# Substitutions in a minibinder directed at an archaeal nucleotidyl transferase domain protein

## The target and its site

The target was a polymerase nucleotidyl transferase domain-containing protein from Candidatus Bathyarchaeota, possibly represented by just one domain. The binder was a 69-residue minibinder.

Target sequence: MGRGFLSFVEEVYKKIDEYVSWLKKNFKVKLVVLFGSLTKNSWVEGLSDADLLIVAEGLASNPMENYEKLKIVGVIEPLAYNPESLLEALRNLKNFVVFDALEDGKIIFAEKEYLDMVYKVFREAKKRYNLRRDKDGWRFSRLPEKHLNR

Starting binder sequence: MKKYYSIAIDKKTGKVYASGSEGPDFNAADLLDEYPPEDYVILAVEKNPDSLEGKIVSSIEEVIERLRR

All structures and effects on binding described here were predicted by computation, not measured.

The site combined a largely helical surface, including target L93, F96, V97 and D100, with a strand formed by target W138, R139 and F140. Binder strand 3 paired with this strand through backbone hydrogen bonds. Binder helix 1 lay against target L93, Y129 and F140, while helix 2 faced the loop carrying target D136. Each candidate was built from the best design so far, called the reference, and compared with it.

## The central contacts and helix 2

Candidate 1 combined A28Y and A44L. Binder A28, in helix 1, touched target L93, F96 and F140 and shared a backbone hydrogen bond with L93. Binder A44, in strand 3, touched target F96 and paired with the backbone of W138. The predicted effect was strongly negative, and the starting design remained the reference. The candidate could not be placed reliably on the target. Larger side chains may not have fitted where the backbones met, although neither substitution was tested alone.

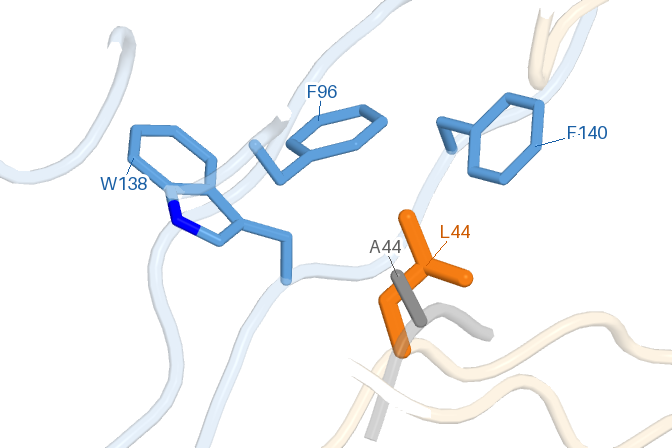
A44L is shown with target F96, W138 and F140, with the old side chain in gray, the new one in orange and target residues in blue. Throughout, dashed lines are the polar contacts of just the one model drawn; the text follows the consensus of the predictions, so the two can differ.

Candidate 2 carried Y4L and R68V. Binder Y4, in the N-terminal loop, rested against target F96, V97, D100 and W138 and hydrogen-bonded to D100. Binder R68, in helix 2, formed a salt bridge with target D136 near the like-charged K135. Computed binding went down sharply, and the pair was discarded. No dependable binding arrangement emerged. Neither new side chain could supply the earlier polar interactions, so either loss may have mattered.

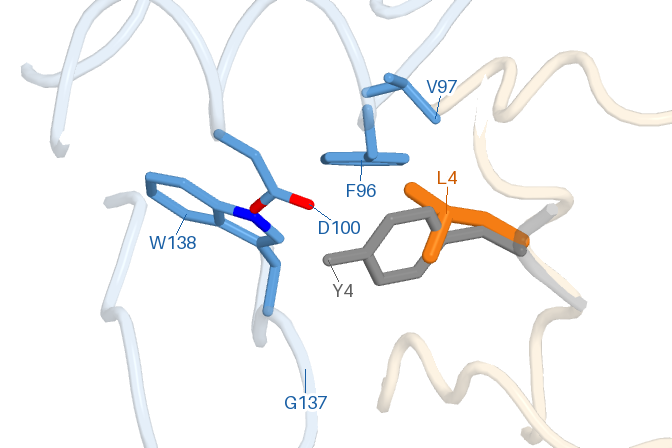
Y4L is overlaid on the earlier design's pose beside target F96, V97, D100 and W138.

Candidate 3 introduced I64Y in helix 2, where the isoleucine had touched target D136. The predicted effect was strongly positive, and this candidate became the reference. The tyrosine kept that contact and also reached target D134, forming a hydrogen bond with it. Elsewhere, binder P24 gained contact with target P63, and binder N27 with target N92. A ring tipped with a hydroxyl probably suited this acidic loop by offering both a broad surface and a hydrogen-bond donor.

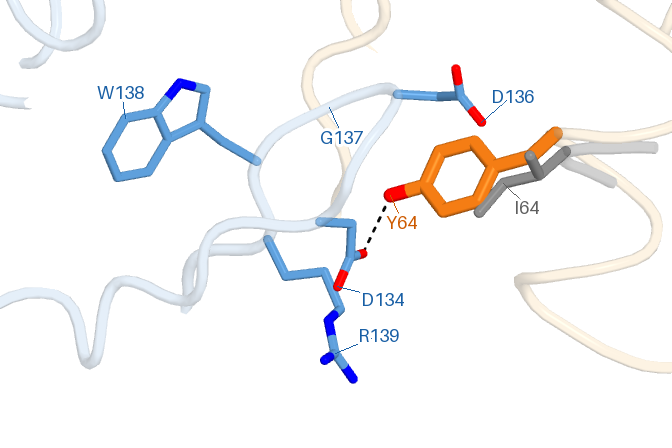
I64Y is shown with target D134, D136, G137, W138 and R139.

## The approach to helix 1 and strand 3

Candidate 4 paired P24I with A28S. Binder P24, in a loop, touched target N62 and P63, while binder A28 lay against target L93 and F140 and bonded to the L93 backbone. Computed binding went up, and both substitutions joined I64Y in the reference. Binder I24 touched only target P63. Binder S28 preserved the alanine's contacts and added another hydrogen bond to the target L93 backbone. A small polar side chain plausibly suited this close approach, but the gain could not be assigned to either substitution.

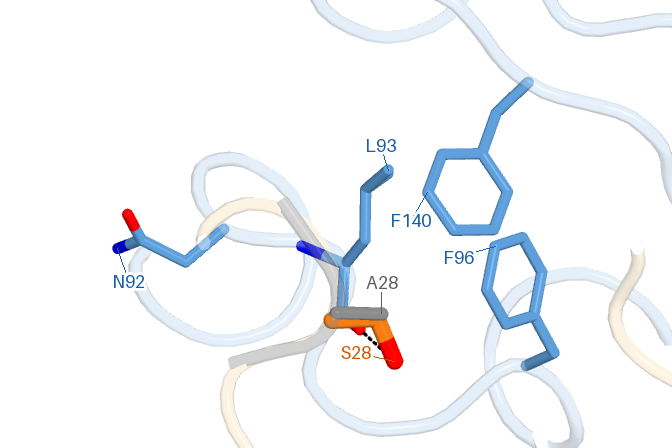
A28S is shown with target N92, L93, F96 and F140.

Candidate 5 made G23L at a loop position that had no consistent target contact. Computed binding was essentially unchanged, and the glycine was retained. The leucine reached target F96, but binder S28 lost its backbone-to-backbone bond with target L93, and binder M1 shifted to other partners. The new hydrophobic contact may have been offset by these rearrangements.

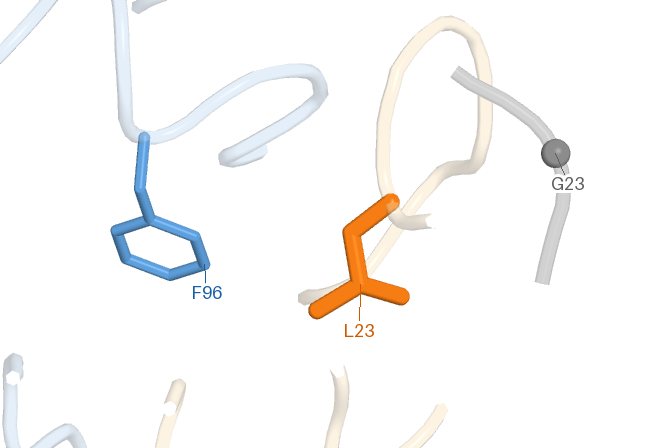
G23L is shown beside target F96, with the old binder overlaid on the new pose.

Candidate 6 contained F26V and L43T. Binder F26, in the loop, only grazed target L93 and K94, and binder L43, in strand 3, lay along target R139. Together the substitutions were expected to hurt considerably, and neither was kept. Binder V26 remained marginal to the interface, while T43 still touched target R139 and hydrogen-bonded to the backbone of target W138. The contacts did not explain the decline, which occurred despite an added hydrogen bond.

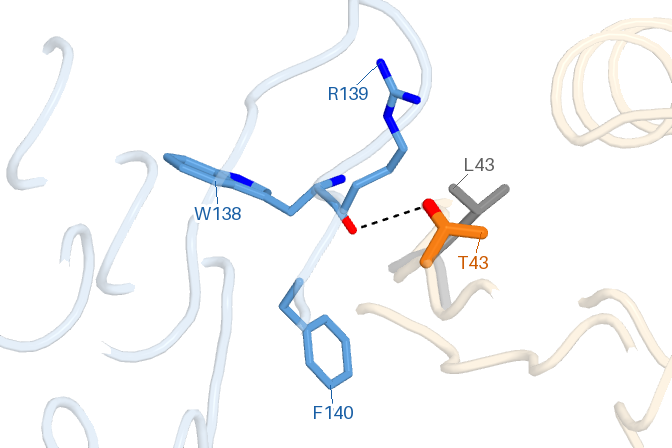
L43T is shown with target W138, R139 and F140.

## Helix 2 and the binder's strands

Candidate 7 combined I9V and Y64L. Binder I9, in strand 1, had no persistent target contact, whereas Y64 touched target D134, D136 and G137 and hydrogen-bonded to D134. The predicted effect was negative, so the reference stood. Binder V9 likewise made no lasting contact, and L64 touched only target D136. Losing the tyrosine's reach and hydroxyl was the likely cause, in line with candidate 3, although I9V may have contributed.

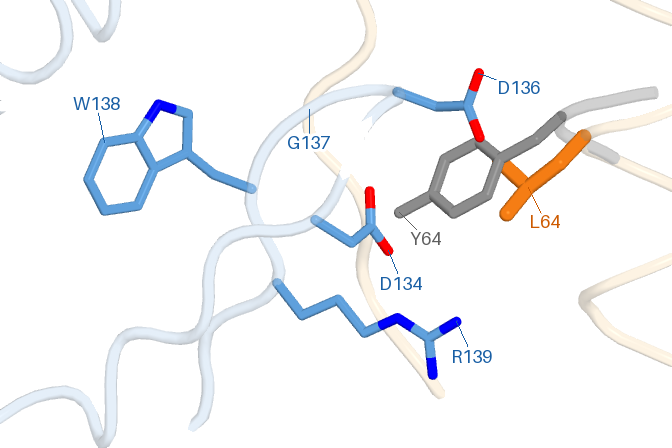
Y64L is shown with target D134, D136 and G137.

Candidate 8 carried E46S and R68F. Binder E46, in the loop after strand 3, sat near the similarly negative target D100, and binder R68 formed its salt bridge with target D136. Computed binding fell steeply, and the pair was set aside. Binder S46 brushed target D136, and binder F68 lay against that aspartate without a complementary charge. A salt bridge between binder D25 and target K94 also disappeared. The lost charge pairing may have outweighed any relief of repulsion, but the substitutions were not separated.

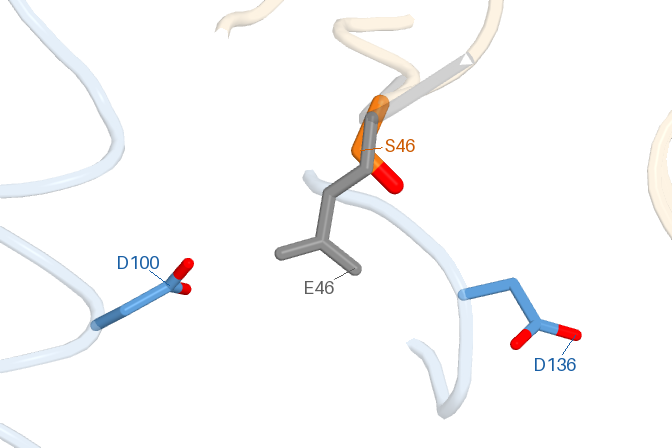
E46S is shown with target D100 and D136.

Candidate 9 joined S28A to A44P. Binder S28 hydrogen-bonded to target L93 and touched F140, while binder A44 touched target F96 and paired with the W138 backbone. The predicted effect was large and negative, and the reference was retained. The complex could not be modelled with confidence. Proline lacks a backbone amide hydrogen and fits poorly in strands, so it may have disrupted the pairing. Alanine at binder position 28 had been accommodated earlier, making A44P the likelier main cause.

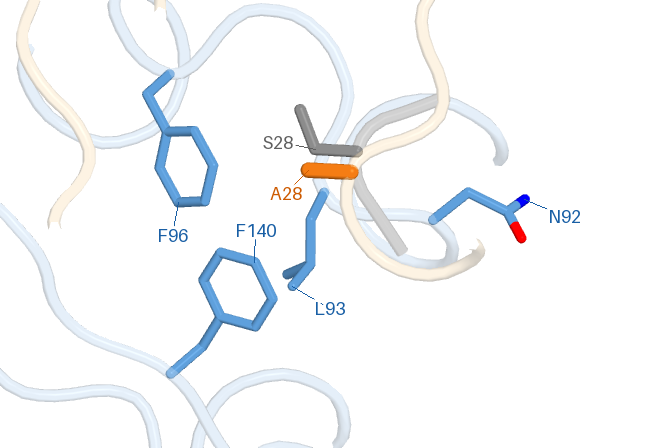
S28A is shown with target N92, L93, F96 and F140.

Candidate 10 made I60V in helix 2, where the isoleucine lightly touched target D134 and R139. The substitution was expected neither to help nor to hurt, and it was not adopted. The valine contacted target R139, and binder D25 lost its salt bridge with target K94. This peripheral position appeared to tolerate a slightly smaller hydrophobic residue.

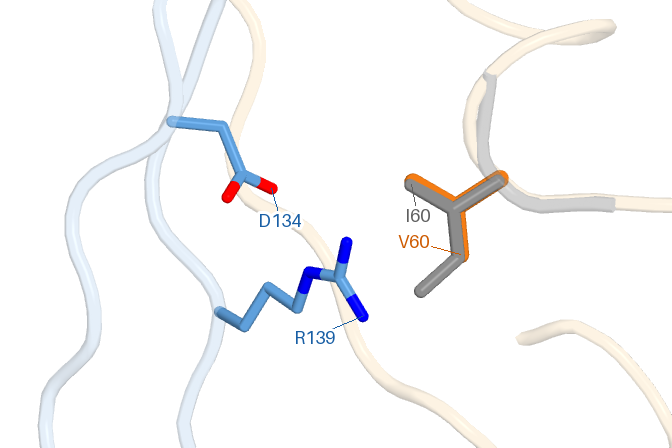
I60V is shown with target D134 and R139.

Candidate 11 introduced Y64R, replacing the tyrosine that covered target D134, D136 and G137 and hydrogen-bonded to D134. Computed binding went down, and the tyrosine stayed. The arginine formed a salt bridge with target D134 and touched D136, but no longer met G137. Complementary charge was apparently insufficient, perhaps because a flexible side chain fitted the loop less closely than a rigid ring.

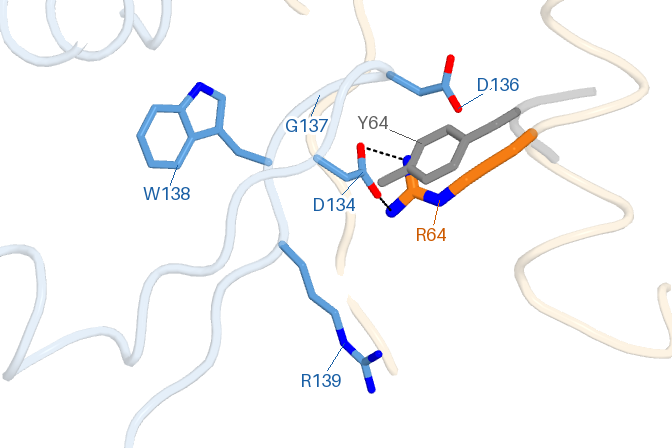
Y64R is shown with target D134, D136 and G137.

## The helix 1 region, the N-terminal loop and strand 3

Candidate 12 carried N27H, just before helix 1, where the asparagine touched target N92 and K94. The substitution was expected to hurt and was not carried forward. The histidine kept both partners, while binder I24 gained contact with target M64 and binder A29 with target L93. These contacts offered no clear reason for the decline.

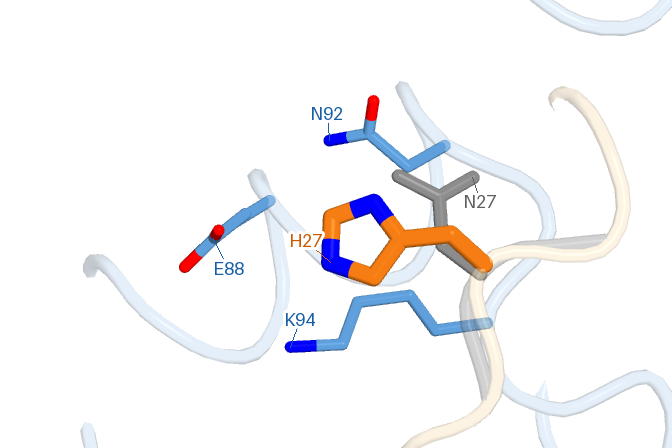
N27H is shown with target E88, N92 and K94.

Candidate 13 combined Y4M and L43M. Binder Y4 lay among target F96, V97 and W138 and hydrogen-bonded to D100, while binder L43 rested on target R139. Computed binding dropped far below that of the reference, which was kept. No reliable placement was obtained. Methionine, like the leucine in candidate 2, lacked the ring and hydroxyl that probably matched binder Y4 to this aromatic and acidic patch, although this pair alone could not establish the cause.

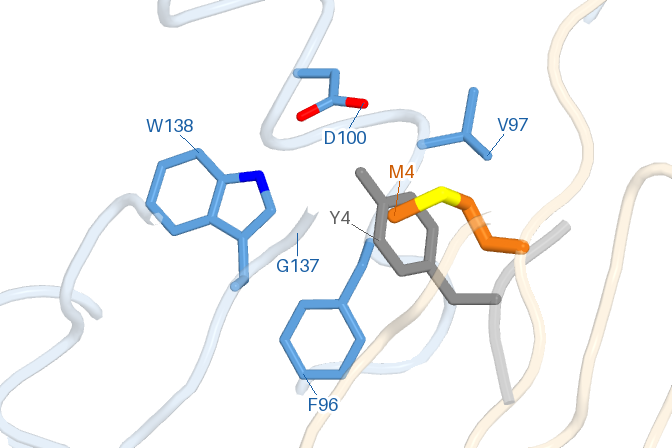
Y4M is shown with target F96, V97, D100 and W138.

Candidate 14 contained L32K and L43F. Binder L32, in helix 1, nestled against target Y129, F140, S141 and R142, and binder L43 touched target R139. The predicted effect was strongly negative, and both substitutions were dropped. The binder's position on the target was uncertain. Lysine may have been disfavored beside two aromatic residues and the positive target R142, but a bulkier residue on binder strand 3 could also have interfered.

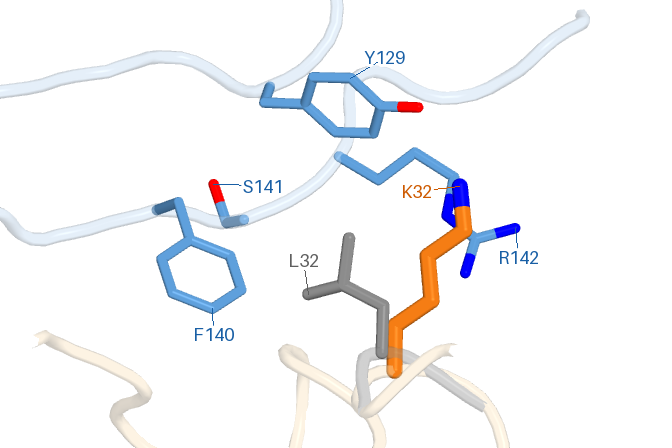
L32K is overlaid on the earlier design's pose beside target Y129, F140, S141 and R142.

Candidate 15 made L43M alone, replacing the leucine that lay along target R139. The predicted effect was about neutral, and the reference did not change. The methionine only skimmed target W138 and R139, suggesting that close side-chain contact here was not essential. This tolerance pointed to Y4M as the main liability in candidate 13.

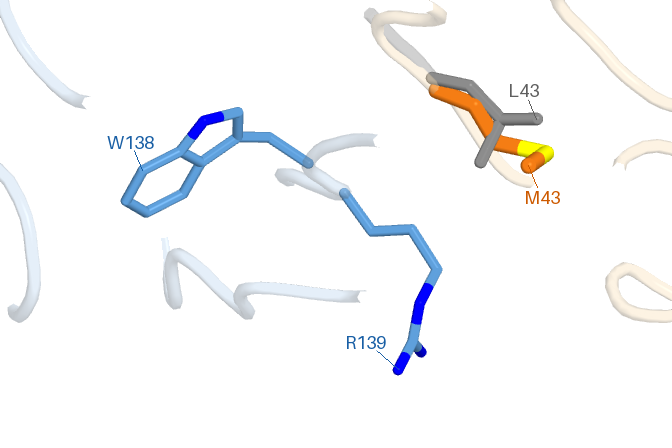
L43M is shown with target W138 and R139.

Candidate 16 paired F26V with I42V. Binder F26 made glancing contact with target L93 and K94, while binder I42, in strand 3, touched target F140 and paired with its backbone. Computed binding went down, and neither substitution was retained. Both valines preserved those interactions, leaving the result unexplained by their contacts. Because F26V also appeared in candidate 6, the phenylalanine may have supported the binder's own loop, but it was never changed in isolation.

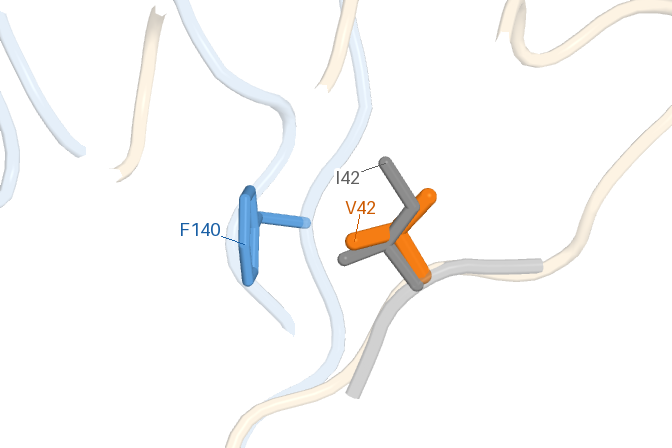
I42V is shown with target F140.

## The interface as a whole

The best design overall was candidate 4, which carried P24I, A28S and I64Y. Its computed binding was far better than that of the starting design, and its interface was predicted with confidence.

Final binder sequence: MKKYYSIAIDKKTGKVYASGSEGIDFNSADLLDEYPPEDYVILAVEKNPDSLEGKIVSSIEEVYERLRR

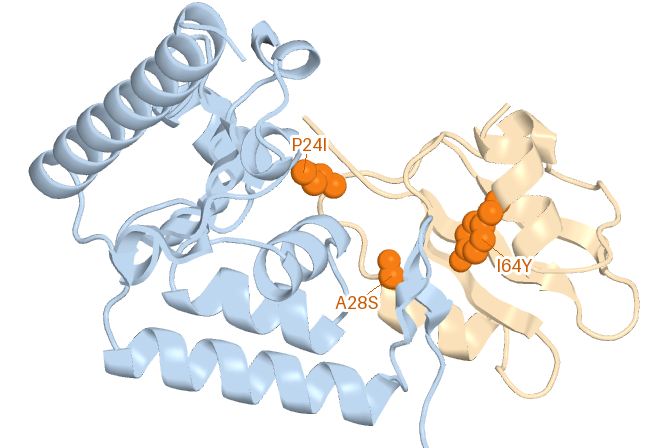
The whole final complex is shown with the target in pale blue, the binder in pale orange and the side chains that differ from the start as orange spheres.

The predictions favored a binder that paired with the backbone of target F140 and W138 through binder positions 42 and 44, supported by two tyrosines. The clearest evidence concerned binder position 64, where tyrosine met target D134, D136 and G137 and was preferred to both isoleucine and arginine. Less direct evidence supported tyrosine at binder position 4, against target F96, V97, D100 and W138.

The favored design also had small residues where the backbones approached, with serine at binder position 28 and alanine at 44. It kept the hydrophobic binder L32 against target Y129 and F140, the positive binder R68 opposite target D136, and binder F26 and I42. These preferences, like that for binder I24, rested on paired substitutions, whereas the preference for asparagine over histidine at binder position 27 was tested directly. G23L, L43M and I60V were tolerated without predicted benefit.

On the same paired evidence, the predictions argued against bulk at binder positions 28 and 44, proline in the pairing strand, a positive charge at position 32, and removal of the charge at position 68. An added hydrogen bond or salt bridge did not by itself ensure better computed binding, which rose only when the existing aromatic contacts and backbone pairing were preserved.